Designing a minibinder against TraJ

The target was TraJ, a protein from Enterobacterales, possibly represented here by a single domain.

Target sequence: MTVVDPARFMYERNHFPSLTDKEFETLVLYCQMMNVQMVADYQNRKPDVIIKHLKSCRQKIGVESDFELYFIVINKFVNFERVFPELTSEQINILAAFSFYPKRSTIARRFDIYRCDIYDELIKIRNNLGIEDLESLRMLFFMKITVFL

Its site was mostly helical, with a hydrophobic stretch beside a cluster of arginines. The binder was an 81-residue miniprotein with three helices.

Starting sequence: MSELLKKVFEASAARVPEEAARLARVLAENGGDLDSPEVREAITDLRHAIIFFGLMKFEVKAYKEFDPEDLAEEEADRRRQ

In silico complex, binder last:
Amino acid sequence: MTVVDPARFMYERNHFPSLTDKEFETLVLYCQMMNVQMVADYQNRKPDVIIKHLKSCRQKIGVESDFELYFIVINKFVNFERVFPELTSEQINILAAFSFYPKRSTIARRFDIYRCDIYDELIKIRNNLGIEDLESLRMLFFMKITVFL
Amino acid sequence: MSELLKKVFEASAARVPEEAARLARVLAENGGDLDSPEVREAITDLRHAIIFFGLMKFEVKAYKEFDPEDLAEEEADRRRQ
């Protein structure tokens, strides 16, 4: 019973109109369980069905990895301005991208920002939040968004 | 993998069974009442532990894809602290 029933996310459902109801249900469960086999057991389905649903979610949403998929879900479920009232929307976007994308060159390309500007903003964010280094800043991001889930 | 990520990952993995055991104790102390505030809080804590562990699993996998130049910047930044 550690899982919030996907049916309780009726407002958030509207953010994913391209997904079928079963795909949305699978997505929400996966974001809470972080494990395909656990989702399969919960839904009384085969793991291959869960994998296919998540693949369809990735294709319809336009991301290549489950980590990116989770990033998109978090952006729709979490009010980041409430989580980080110290930061501007632009800073929140940079921090979130830094936390989810392994390469800053990918961030630069996808958000049309110079790589050096990403680093400069991350330093400002780190200082604004009182965090000692960028790796700790990434850990703080994950810790804080988890509490709001 | 950095030492910080390793420590955080290991702690996140250990936290899950700890929170599960705490939920079991809190549930018993409250007569199995799933609606009690104490039980609901323990359920929420376990859910957060599970989610955070999952995010750290993703971060560990992503670490292999990190750009060496980016990692060097992060290491240099940490050493200044």

All structures and outcomes came from computational prediction, and real binding may differ.

The first mutant changed phenylalanine 52 to leucine and methionine 56 to glutamine, a large predicted loss for binding. In the binder's second helix, Phe52 had rested on the target's Phe142 and Met143, and Met56 on Met139 and Phe142. The mutant had no reliable pose. A smaller side chain and a polar one may have covered this greasy patch poorly, though their effects could not be separated.

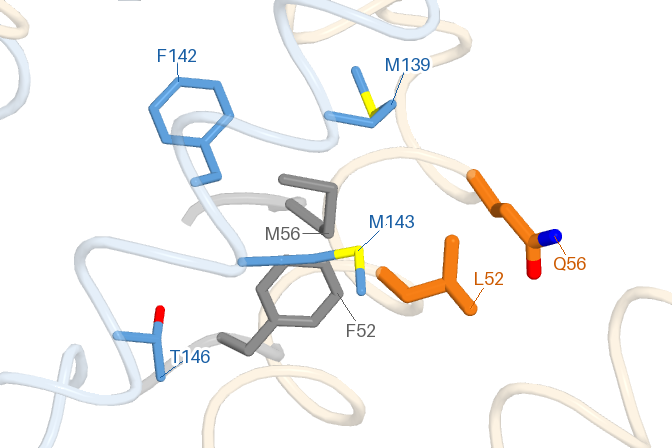
Phenylalanine 52 to leucine and methionine 56 to glutamine, overlaid on the earlier pose, with old side chains gray, new ones orange and the target's Met139, Phe142 and Met143 blue. Here and below, any dashes link polar atoms that lie close in one sampled model; only those that persist from model to model count as bonds in the text.

When glutamate 74 was changed to alanine, modelled recognition of the target deteriorated sharply. From the third helix, Glu74 had formed salt bridges with the target's Arg104 and Arg138 and touched Phe98 and Leu134. Alanine has neither the charge nor the reach to do this, which probably explained why no convincing complex emerged.

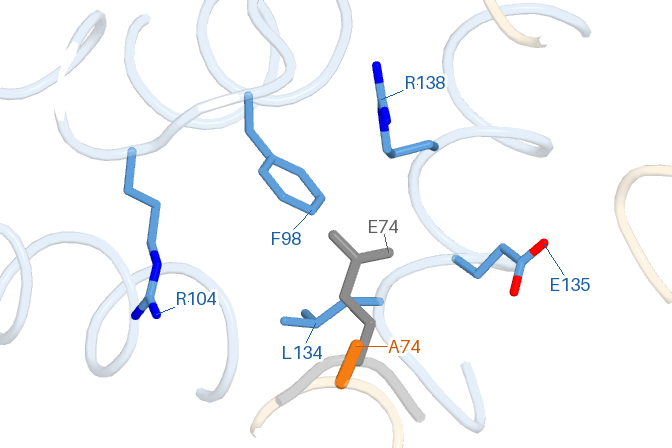
Glutamate 74 to alanine, with the target's Phe98, Arg104 and Arg138.

Changing arginine 47 to isoleucine in the second helix was expected to leave affinity about intact. Arginine had touched the target's Thr2 and Val4 and hydrogen-bonded to the Leu149 backbone. Isoleucine kept only Val4, while the binder's Ile50 gained contact with Val3 and Val4, perhaps in compensation. The starting design remained the current lead.

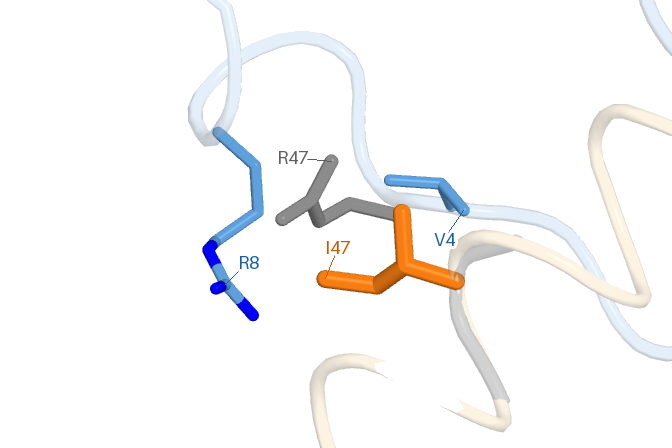
Arginine 47 to isoleucine, with the old binder overlaid on the new pose beside the target's Val4 and Arg8.

Changing phenylalanine 58 to tyrosine and arginine 80 to glutamate probably impaired binding severely. Phe58, in the second helix, had sat among the target's Tyr30, Met34, Asp66 and Phe67, while Arg80, in the third, only grazed Tyr119. The added hydroxyl or the reversed charge could have been responsible, but the pose was too uncertain to tell.

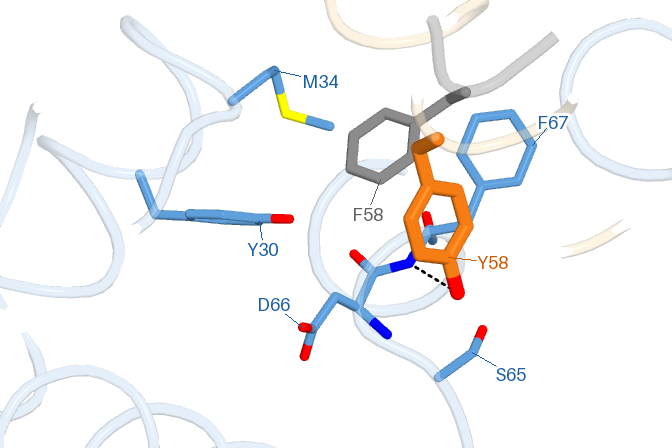
Phenylalanine 58 to tyrosine, with the target's Tyr30, Met34, Asp66 and Phe67.

The model suggested that changing arginine 47 to histidine and aspartate 67 to tryptophan left affinity far lower than before. No dependable pose remained. Asp67, in the loop before the third helix, had only brushed the target's Pro102 and Lys103. Since position 47 had tolerated isoleucine, placing a bulky ring in that loop was a plausible cause, although histidine was not ruled out.

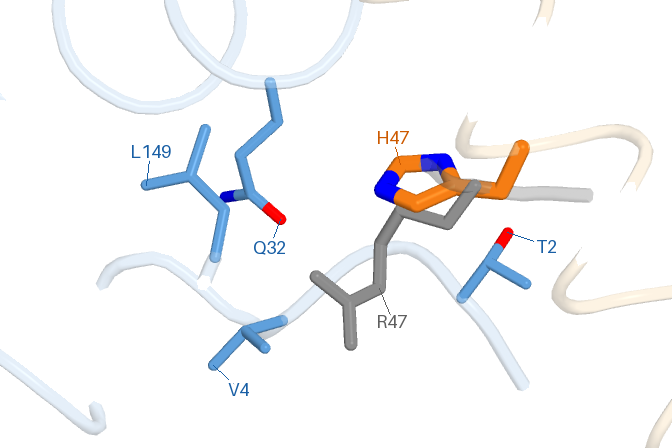
Arginine 47 to histidine, with the target's Thr2, Val4 and Leu149.

Once leucine 55 was changed to proline and glutamate 59 to valine, predicted affinity was much lower. Leu55 had nestled against the target's Met34, Tyr70 and Phe142, and Glu59 had paired with Arg138. Proline tends to break a helix and valine cannot form a salt bridge, so either could have cost the second helix its well-defined placement.

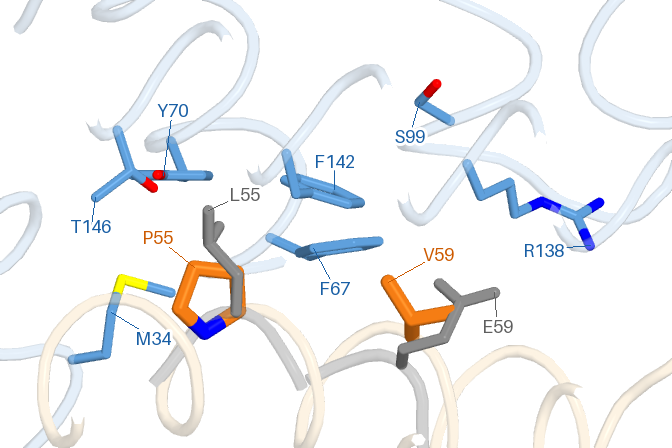
Leucine 55 to proline and glutamate 59 to valine, with the target's Met34, Tyr70, Arg138 and Phe142.

Changing phenylalanine 58 to leucine and phenylalanine 66 to arginine was a predicted gain for binding. Leu58 kept the target's Met34 and Phe67 but let go of Tyr30 and Asp66. In the binder's loop, Arg66 retained the old packing on the target's Pro102 and Arg138 and added a hydrogen bond to the Pro102 backbone. That bond may have helped despite the like charge of Arg138, but neither change was tested alone. This mutant became the current lead.

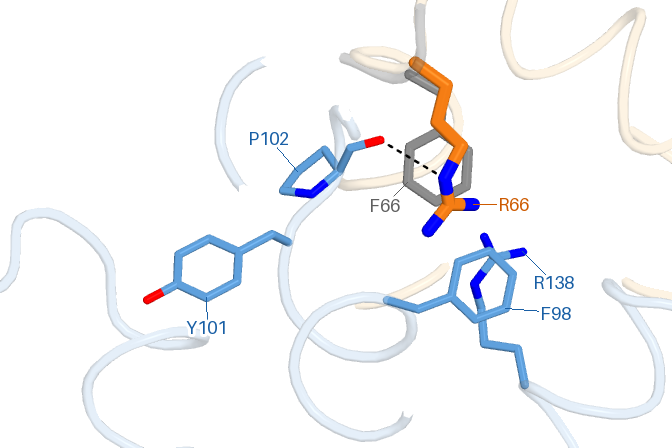
Phenylalanine 66 to arginine, with the target's Pro102 and Arg138.

With leucine 46 changed to phenylalanine and phenylalanine 52 to isoleucine, modelled recognition continued essentially unaltered. Both lay in the second helix. Position 46 still touched the target's Thr2, and Ile52 kept Met143 while trading Phe142 for Thr146. An aromatic ring at 52 therefore seemed dispensable in this pairing. Neither change was kept.

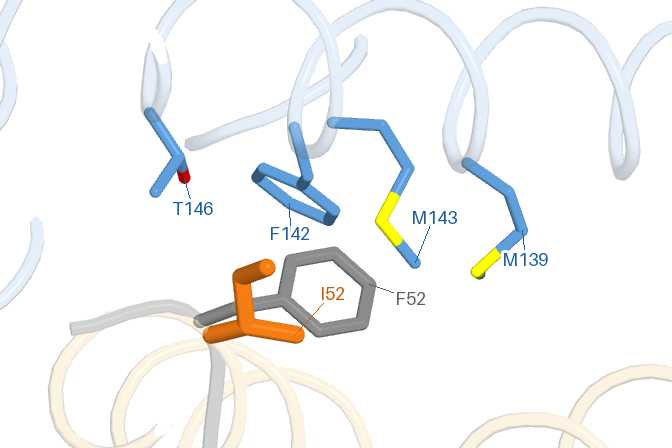
Phenylalanine 52 to isoleucine, with the target's Phe142, Met143 and Thr146.

Changing leucine 34 to alanine in the binder was expected to preserve affinity. This loop position made no lasting contact with the target before or after, which likely explained the indifference. The current lead stayed in place.

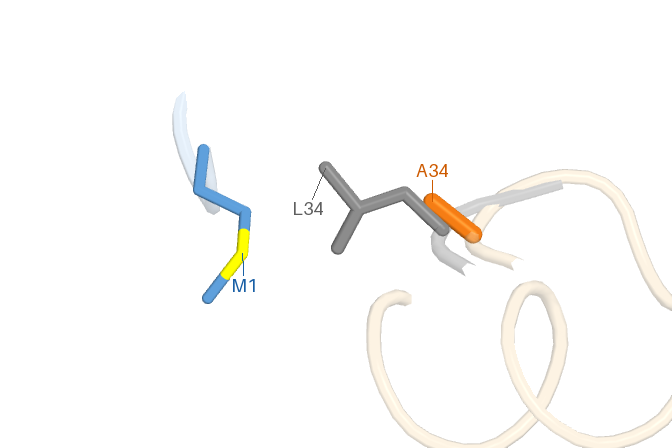
Leucine 34 to alanine, with the target's Met1.

Changing glutamate 74 to lysine and glutamine 81 to leucine probably weakened binding greatly. Gln81, at the binder's end, had touched the target's Glu132. Lysine put a positive charge where Glu74 had bridged Arg104 and Arg138, and no trustworthy pose was found. The earlier alanine mutant suggested that losing the carboxylate was sufficient explanation.

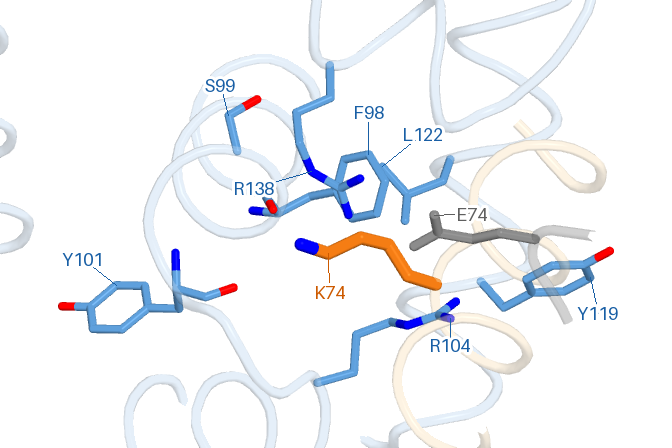
Glutamate 74 to lysine, overlaid on the earlier pose beside the target's Phe98, Arg104 and Arg138.

The model suggested that changing glutamate 73 to glutamine left affinity higher than before. In the third helix, glutamine replaced salt bridges to the target's Arg104 and Arg115 with a hydrogen bond to Arg104, and stayed against Tyr119. Farther away, the binder's Leu58 reached Tyr70 and Phe100, and its Lys57 bonded to the Met33 backbone. The local contacts did not explain the gain, though a better-seated second helix might have. This became the current lead.

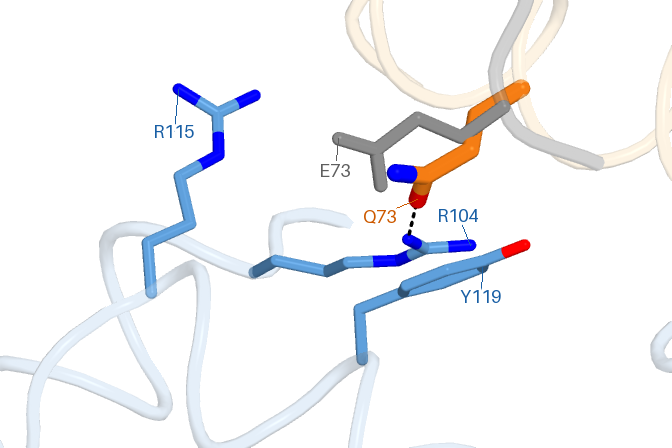
Glutamate 73 to glutamine, with the target's Arg104, Arg115 and Tyr119.

Once glutamate 65 was changed to alanine and aspartate 70 to isoleucine, computed affinity was far lower. Glu65, ending the second helix, had lain against the target's Phe67 and Pro102. Asp70, in the third, had hydrogen-bonded to the Arg104 backbone and paired with Arg115. Both replacements made only glancing contact. The lost polar bonds were a likely cause, although reduced packing at 65 could have contributed.

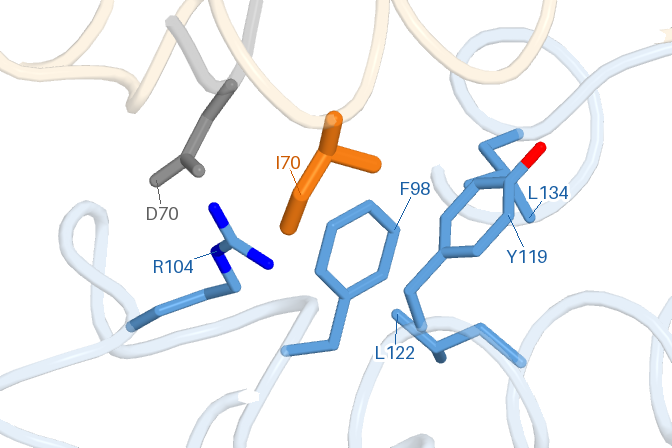
Aspartate 70 to isoleucine, with the old binder overlaid on the new pose beside the target's Phe98, Arg104 and Tyr119.

Changing leucine 58 to tyrosine and aspartate 77 to asparagine was a predicted loss for binding. Tyr58 gained a hydrogen bond to the target's Tyr30 but gave up Tyr70 and Phe100. In the third helix, Asn77 lost the salt bridge to Arg126 and the bond to the Leu134 backbone, turning to Tyr119 and Ile123 and reaching Arg126 only through a backbone hydrogen bond. The new bonds apparently did not repay the lost packing and charge pairing.

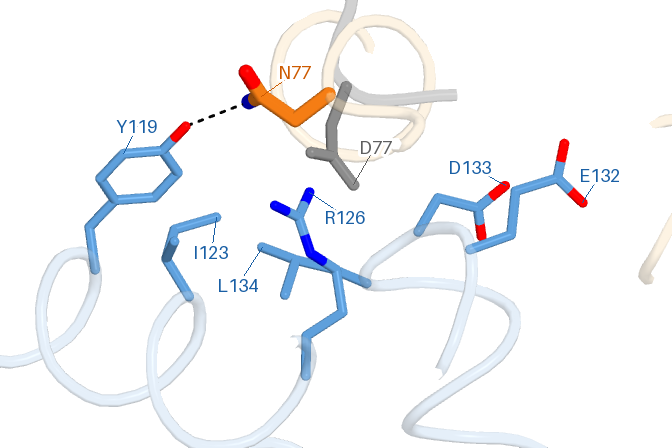
Aspartate 77 to asparagine, with the target's Tyr119, Ile123, Arg126 and Leu134.

When aspartate 70 was changed to glutamate and glutamine 73 to asparagine, modelled recognition deteriorated greatly. Glu70 still touched the target's Arg104 but lost both the backbone hydrogen bond and the Arg115 salt bridge. The shorter Asn73 no longer bonded to Arg104 and scarcely reached Tyr119. Both kept their chemistry, so side-chain length seemed to matter at one or both positions.

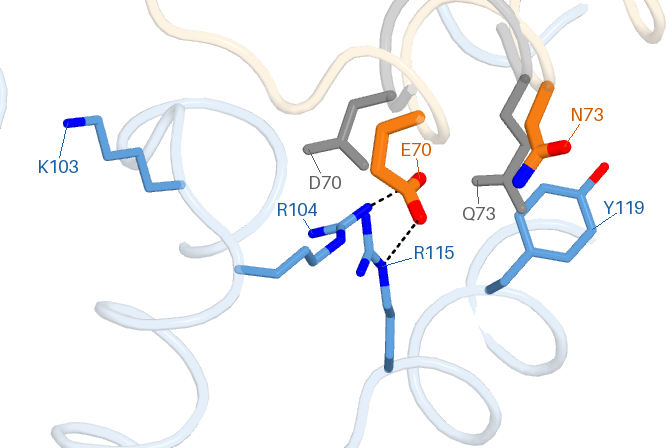
Aspartate 70 to glutamate and glutamine 73 to asparagine, with the target's Arg104, Arg115 and Tyr119.

Changing arginine 47 to isoleucine and aspartate 67 to glutamate was expected to raise affinity. Ile47 exchanged the bond to the target's Leu149 backbone for packing on Val4. In the current lead, Asp67 already touched Lys103 and paired with Arg115, and the longer glutamate added a hydrogen bond to Ser105. Isoleucine alone had been neutral, which hinted at a role for Glu67, but that test had used a different background. Both changes were carried forward.

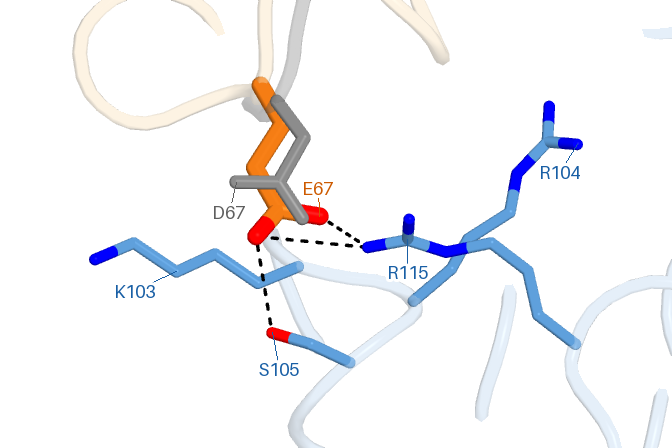
Aspartate 67 to glutamate, with the target's Lys103, Ser105 and Arg115.

Changing glutamate 65 to leucine probably made little difference to binding. Leucine lay against the target's Phe67 and Pro102 just as glutamate had, suggesting that this position supplied packing and did not need a charge. The change was not kept.

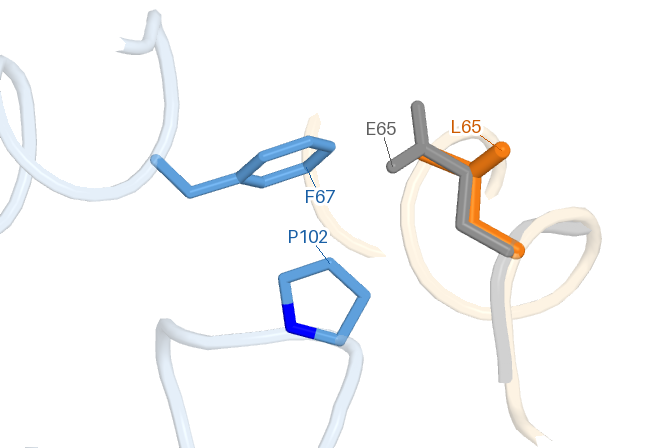
Glutamate 65 to leucine, with the target's Phe67 and Pro102.

The best design overall carried Ile47, Leu58, Arg66, Glu67 and Gln73. It was predicted to bind far better than the starting design, with a confidently modelled interface.

Final sequence: MSELLKKVFEASAARVPEEAARLARVLAENGGDLDSPEVREAITDLIHAIIFFGLMKLEVKAYKEREPEDLAQEEADRRRQ

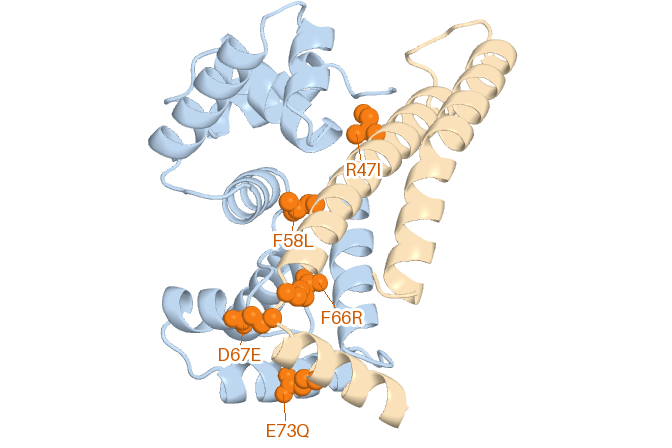
The final complex, with the target pale blue, the binder pale orange and the changed side chains as orange spheres.

The predictions favored a hydrophobic face on the binder's second helix. Positions 52, 55 and 56 covered the target's surface around Met139, Phe142 and Met143, while leucine suited position 58 among Met34, Phe67, Tyr70 and Phe100. Positions 47 and 65 accepted either charged or aliphatic side chains.

Against the target's arginines, the predictions favored precisely placed acids. Glu74, facing Arg104 and Arg138, had the clearest support, and the best design also retained Glu59, Asp70 and Asp77. Neutral glutamine was preferred at 73, and arginine at 66 and glutamate at 67 each came with a paired improvement. The clearest thing to avoid was removing the charge at 74. Mutants with paired changes also argued, less directly, against proline at 55, glutamine at 56, tyrosine at 58, tryptophan at 67, and altering side-chain length at 70 and 73.